Engineer: A proline sits between two phenylalanines on a strand of our target, the UPF0250 protein Sbal223_1087 from Shewanella baltica. The binder is a nanobody, and both chains are numbered sequentially.

The target sequence: MLDTKFDELMDFPCAFPFKVVGEAHETLTDKVVAVVQKHAPGDYSPSTKTSSKGSYHSITIRVTVTSKDHIEILYTELAAIEGVRRVL

The starting nanobody: EVQLVESGGGVVQPGGSLRLSCAASGFTISDYSMYWYRQAAGIERELIAAILWDGGTLYVDSVKGRFTISRDNSENTMYLQMNSLRAEDTGLYYCATSDLEGRGGGLGYWGQGTLVTVSS

Computed backbone of the complex, before any changes:
Amino acid sequence: MLDTKFDELMDFPCAFPFKVVGEAHETLTDKVVAVVQKHAPGDYSPSTKTSSKGSYHSITIRVTVTSKDHIEILYTELAAIEGVRRVL
Amino acid sequence: EVQLVESGGGVVQPGGSLRLSCAASGFTISDYSMYWYRQAAGIERELIAAILWDGGTLYVDSVKGRFTISRDNSENTMYLQMNSLRAEDTGLYYCATSDLEGRGGGLGYWGQGTLVTVSS
Repeated sequence: MLDTKFDELMDFPCAFPFKVVGEAHETLTDKVVAVVQKHAPGDYSPSTKTSSKGSYHSITIRVTVTSKDHIEILYTELAAIEGVRRVL
Repeated sequence: EVQLVESGGGVVQPGGSLRLSCAASGFTISDYSMYWYRQAAGIERELIAAILWDGGTLYVDSVKGRFTISRDNSENTMYLQMNSLRAEDTGLYYCATSDLEGRGGGLGYWGQGTLVTVSS
């Protein structure tokens, strides 16, 4: 399992773009925001894009992160949301 | 199936230039973040550059201003333009994708690497 070493690429704090792709469900965006609020309280305006057949949502959210560990816990908890397929 | 194939490595003199290519199949590279790693002998692979899904680029300090990561979506290929090469840039260069099998954020696929040797 490879360490990404984002701390070597970035000056913290900084805005980091997350993209969450998951099954289209009315609560998915709210769950994404809830995970983000838990680890980075703030005002968020996520954008949601729906696949052409309506099966998936792609949710983008920019989060101010303070460390590599901060990025990694966000990835872990976003990926744990039921119905999430990928976190980018 | 997902594949990443690196090419463009070779032997160059210090101060020289190379352009590495990472040809991707099985996914659309513009939808994902992509990375370049390098591995010198006896050292763990190190991340040196990233192009994020939104097009933003990141570099480690040792390559800033010398290396440029880019992608060509019509060719589904990522590039690393390496200028002003130094002996310490010698190593195997790998590309990798953030599109990992289901678990969020990490790394999954990369190829066998392409060797860059900078020697005087």

Analyst: Every structure and outcome here is computed, and none of these binders has been made or assayed. Each mutant is compared with the template, the best design so far. Initially that is the starting nanobody, which has no reliable placement on the target.

Engineer: What does D99→W do in the binder's CDR3?

Analyst: D99 has no assignable partners, and predicted binding stays about the same. Trading a small acid for a large aromatic ring leaves the placement unresolved.

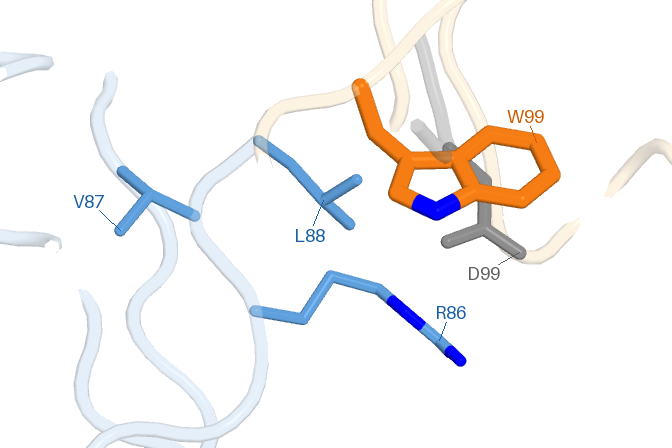
Binder D99→W with target R86, V87 and L88, showing the old side chain in gray, the new one in orange and target residues in blue. Only one of the repeated predictions is pictured each time, with dashes for its possible hydrogen bonds; the text follows the consensus of the predictions, so the two can differ.

Engineer: And L107→P, further along that loop?

Analyst: What L107 touches is unknown in this template. The substitution probably hurts predicted binding, and the complex remains uncertain. Proline restricts the backbone and removes its amide hydrogen, either of which might matter.

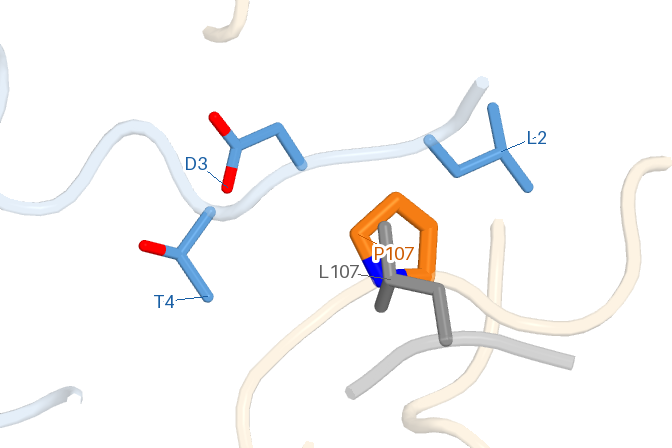
Binder L107→P with target L2, D3 and T4.

Engineer: How about L58→Y in CDR2?

Analyst: The leucine's contacts are also undefined. This mutant performs about as well as the template in silico, and the tyrosine has no dependable position against the target.

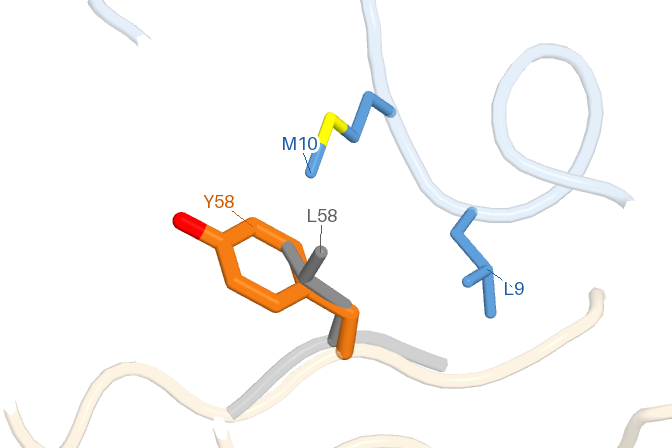
Binder L58→Y beside target L9 and M10.

Engineer: What about its neighbor, Y59→V?

Analyst: Y59 has no known partner, and the mutant is predicted to bind worse. With neither complex well defined, contacts cannot explain why.

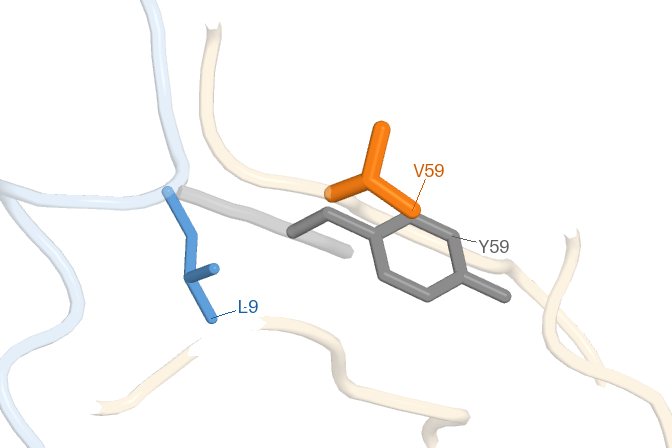
Binder Y59→V with target L9.

Engineer: Back in CDR3, what happens with D99→S?

Analyst: The aspartate's partners are still unknown, and the result is a predicted loss. The mutant has no settled placement, so it is unclear why this position accepts tryptophan more readily than serine.

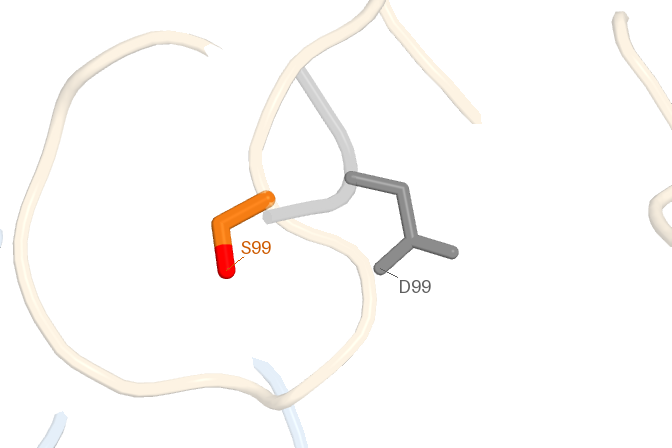
Binder D99→S, with the old binder overlaid on the new pose and no target residue near enough to draw.

Engineer: And S33→F in CDR1?

Analyst: S33 has no contacts we can trust. The mutant is predicted to bind far better and becomes the template. The nanobody now has a defined position, with its F33 against target F6 and F16. Joining those aromatic rings plausibly helps anchor it in this sequence background.

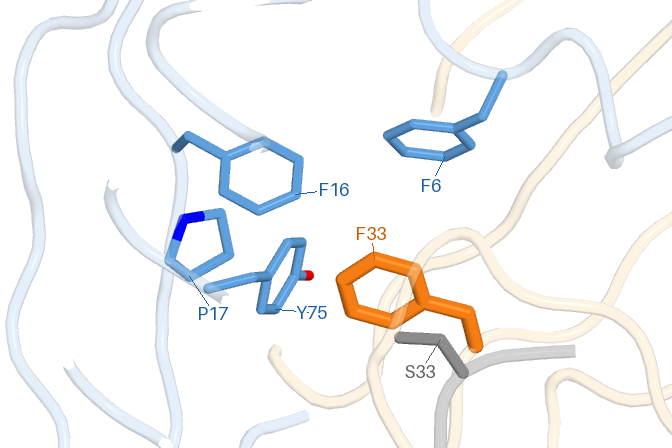
Binder S33→F among target F6, F16, P17 and Y75.

Engineer: With F33 in place, what does G106→N do in CDR3?

Analyst: G106 only grazes target T4. The substitution brings a predicted gain and is carried forward. N106 lightly brushes target M1, L2, D3 and T4, while binder G105 gains backbone-to-backbone hydrogen bonds with D3 and T4. A salt bridge from binder K64 to target D11 is lost. Replacing a flexible glycine may favor a loop shape that pairs with the target's N-terminal segment.

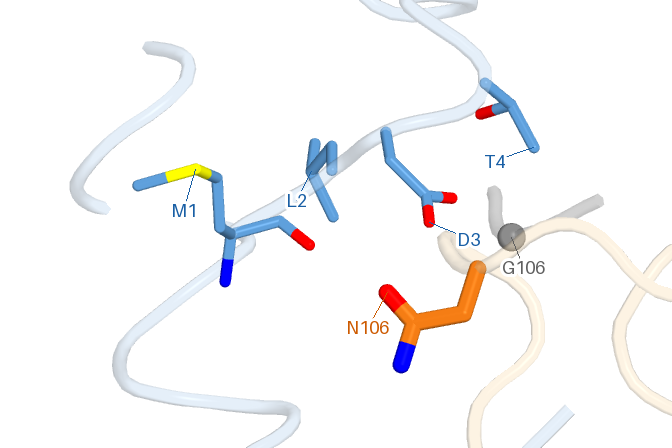
Binder G106→N alongside target M1, L2, D3 and T4.

Engineer: How does L58→S fare?

Analyst: In this template, L58 rests against target L9 and M10. Serine is expected to hurt greatly. It touches target F6 and L9, and the surrounding contacts shift: binder F33 picks up target P17, and binder Y35 and A50 meet F6. Meanwhile binder W53 loses target F18 and L88, and binder D54 loses P17. A small polar side chain probably cannot cover the hydrophobic patch that keeps CDR2 seated.

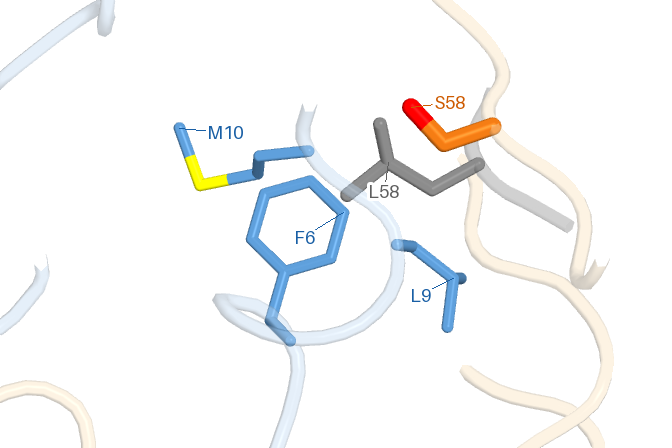
Binder L58→S with target F6, L9 and M10.

Engineer: What about an acid in CDR3, N106→E?

Analyst: N106 skims the target from M1 through T4, and replacing it leaves predicted binding essentially unchanged. E106 keeps faint contact with M1, D3 and T4, and binder K64 regains its salt bridge to target D11. That bridge does not appear decisive. The template keeps asparagine.

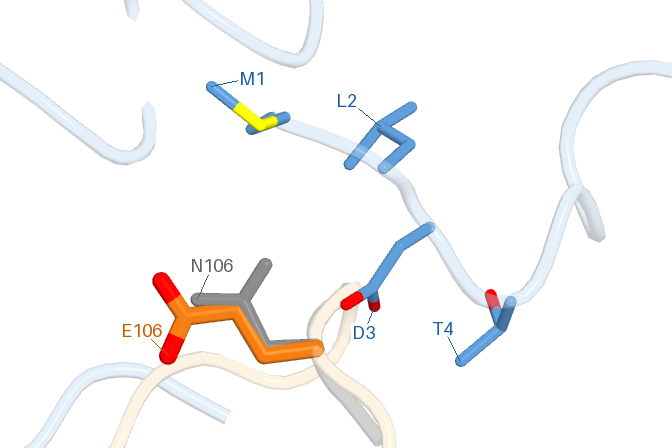
Binder N106→E near target M1, L2, D3 and T4.

Engineer: And R103→Y in the same loop?

Analyst: R103 lies against target Y75 and hydrogen-bonds to T76 on that helix. The mutant comes out roughly level in silico, so arginine stays. Y103 contacts target M1, Y75 and A79, and binder W53 and N106 gain hydrogen bonds to the backbones of target L88 and L2, respectively. However, the backbones of binder L100 and G104 lose their bonds to target R86 and V87. These changes may cancel out.

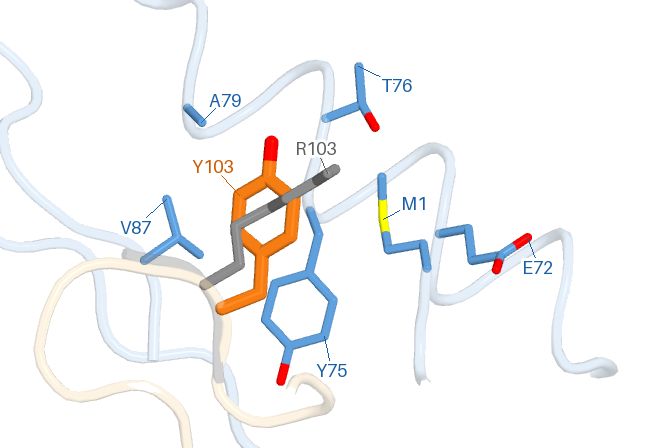
Binder R103→Y with target M1, E72, Y75, T76, A79 and V87.

Engineer: What does F33→S do in the current template?

Analyst: F33 sits against target F6 and F16. The serine mutant outperforms the template in silico and replaces it. S33 makes no consistent target contact, but binder L52 now meets target F16, and binder W53 hydrogen-bonds to the backbone of target P17. Phenylalanine is thus favored when the binder has G106, and serine when it has N106. Perhaps once CDR3 holds the nanobody in place, the ring is dispensable and its removal lets CDR2 settle closer.

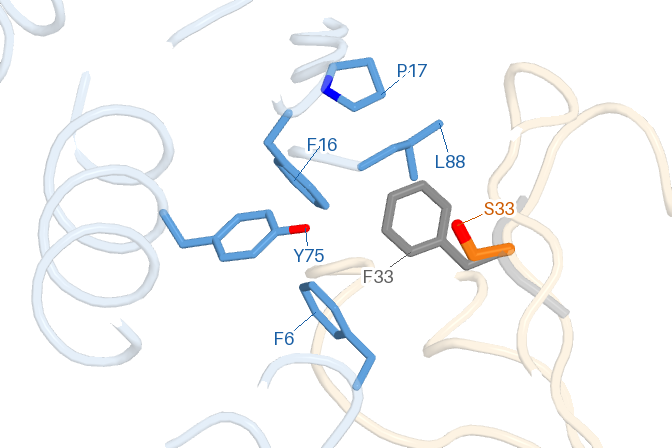
Binder F33→S with target F6, F16, P17, Y75 and L88.

Engineer: How about W53→L in CDR2?

Analyst: Besides bonding to the target's P17 backbone, W53 spreads across target P17, F18, K19, T60 and L88. The mutant is predicted to bind worse. Leucine retains P17, K19 and L88 but gives up F18, T60 and the hydrogen bond. Binder D31 gains a salt bridge and a backbone hydrogen bond with target K19, and binder Y37 meets target T4. Those additions apparently cannot replace the indole's broad face and NH donor.

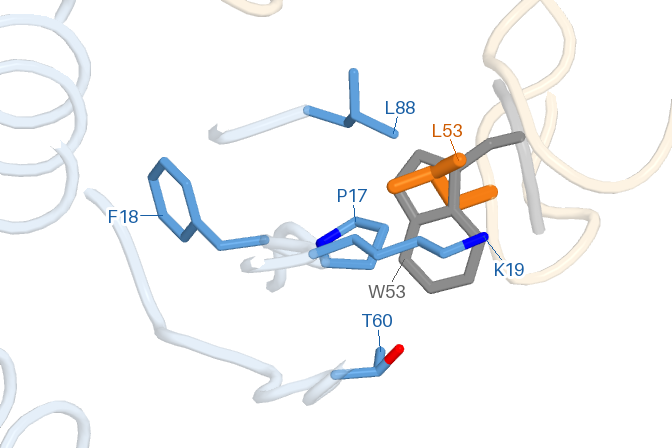
Binder W53→L among target P17, F18, K19, T60 and L88.

Engineer: What about N106→D?

Analyst: N106 now leans on target D3. Aspartate is expected to make little difference and is not adopted. It hydrogen-bonds to the backbone of target L2, and binder R103 reaches target M1, but the new negative charge lies close to D3. Repulsion may offset the added contacts.

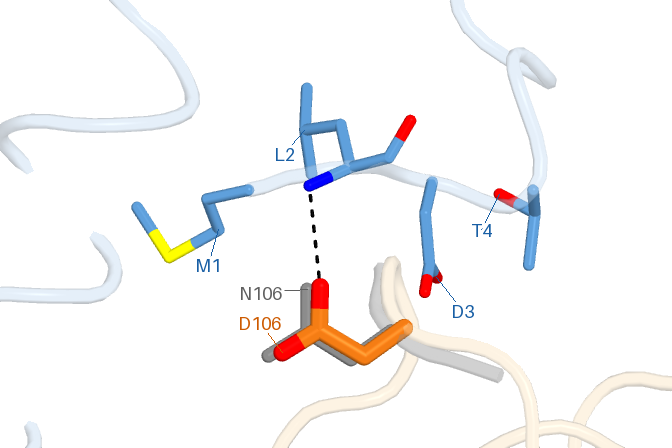
Binder N106→D beside target M1, L2, D3 and T4.

Engineer: And next door, L107→K?

Analyst: L107 nestles against target D3 and T4, and its backbone hydrogen-bonds to D3. Lysine causes a large predicted loss, and the nanobody can no longer be placed reliably. Although a positive charge near D3 might look attractive, leucine's compact nonpolar shape probably matters more in supporting this stretch of CDR3.

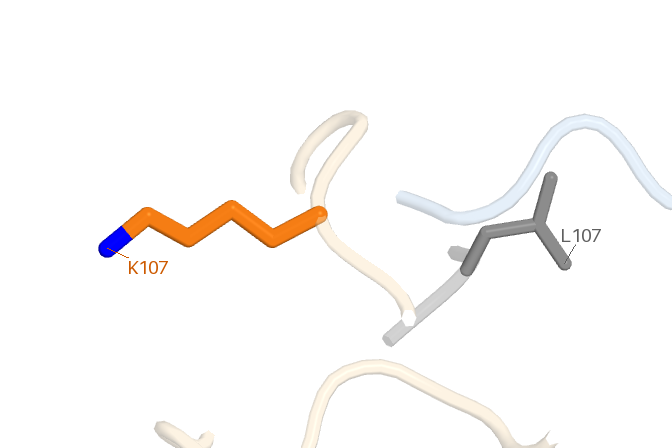
Binder L107→K, with the old binder superimposed on the new pose and no target residue within drawing range.

Engineer: What does L58→F do?

Analyst: L58 still covers target L9 and M10. The mutant is predicted to bind about equally well, so leucine remains. F58 keeps both partners and adds target C14. Binder L52 loses target F16, while binder R103 exchanges target Y75 for M1 and A79. Set beside serine, this suggests that hydrophobic bulk matters more than exact shape here.

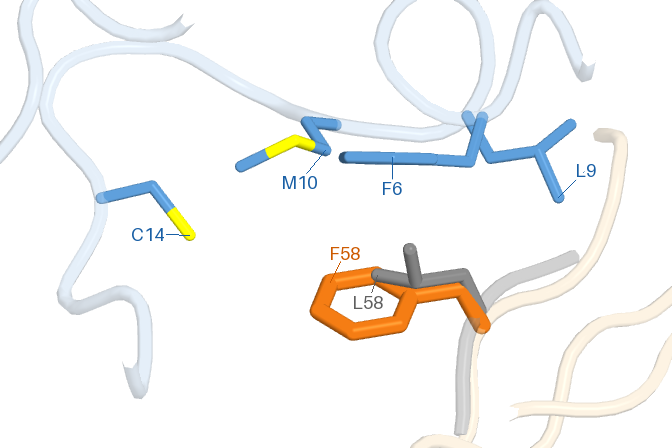
Binder L58→F with target F6, L9, M10 and C14.

Engineer: How does Y35→Q fare in CDR1?

Analyst: Y35 presses against target T4. The mutant underperforms by a wide margin in silico, and its position on the target becomes uncertain. The ring may support the neighboring binder loops as well as meeting T4, a role that flexible, polar glutamine would fill poorly.

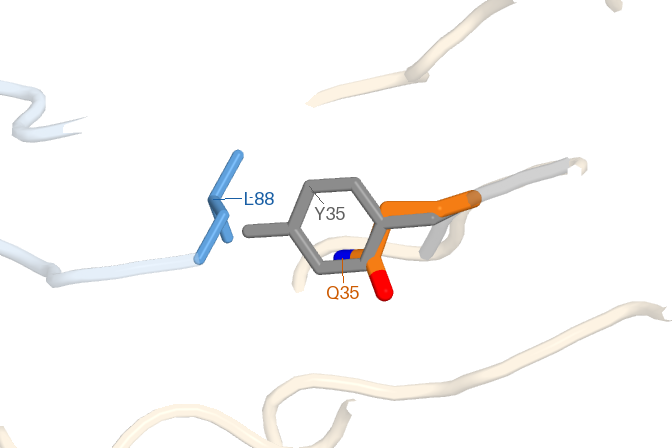
Binder Y35→Q with target L88, the old binder overlaid on the new pose.

Engineer: Which design ranks highest overall?

Analyst: The template with S33 and N106: EVQLVESGGGVVQPGGSLRLSCAASGFTISDYSMYWYRQAAGIERELIAAILWDGGTLYVDSVKGRFTISRDNSENTMYLQMNSLRAEDTGLYYCATSDLEGRGGNLGYWGQGTLVTVSS

Because position 33 returns to serine, it differs from the start only by G106→N. It is predicted to bind far better than the start, with a well-defined modelled interface.

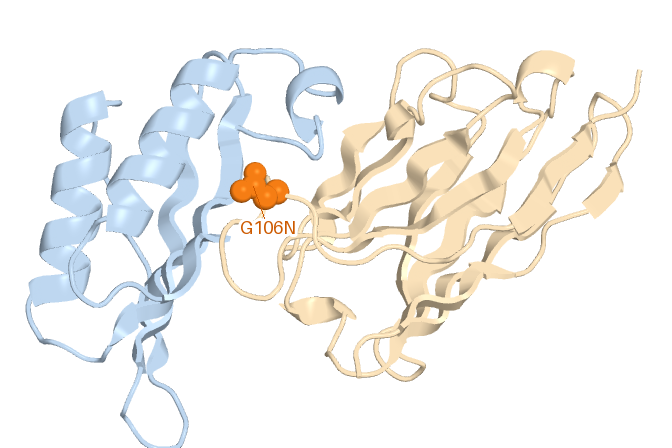
The whole final complex, with the target in pale blue, the binder in pale orange and the side chain changed by G106→N as orange spheres.

Engineer: So what does this target want from a binder?

Analyst: The predictions favor a CDR3 that grips through its backbone, with binder G102 and G104 bonding to target V87, binder G105 to target D3 and T4, and binder L107 to D3. At binder position 106 they prefer asparagine to glycine, with aspartate and glutamate about as good as asparagine. Binder position 103 accepts arginine or tyrosine against the target helix bearing Y75.

They also favor substantial hydrophobic side chains on the binder: tryptophan at 53 over the target's P17 region, leucine or phenylalanine at 58 against target L9 and M10, and Y35 and L107 beside target T4. Binder D54 forms a salt bridge with target R62, and binder L47 and L52 cover target F6 and F16, respectively, though no substitution isolates their contributions.

The binder substitutions the predictions most disfavor are L58→S, L107→K and Y35→Q. W53→L is also expected to hurt, as are Y59→V, D99→S and probably L107→P in the starting background. Bulk at binder position 33 depends on context, and with N106 present the predictions favor the small serine.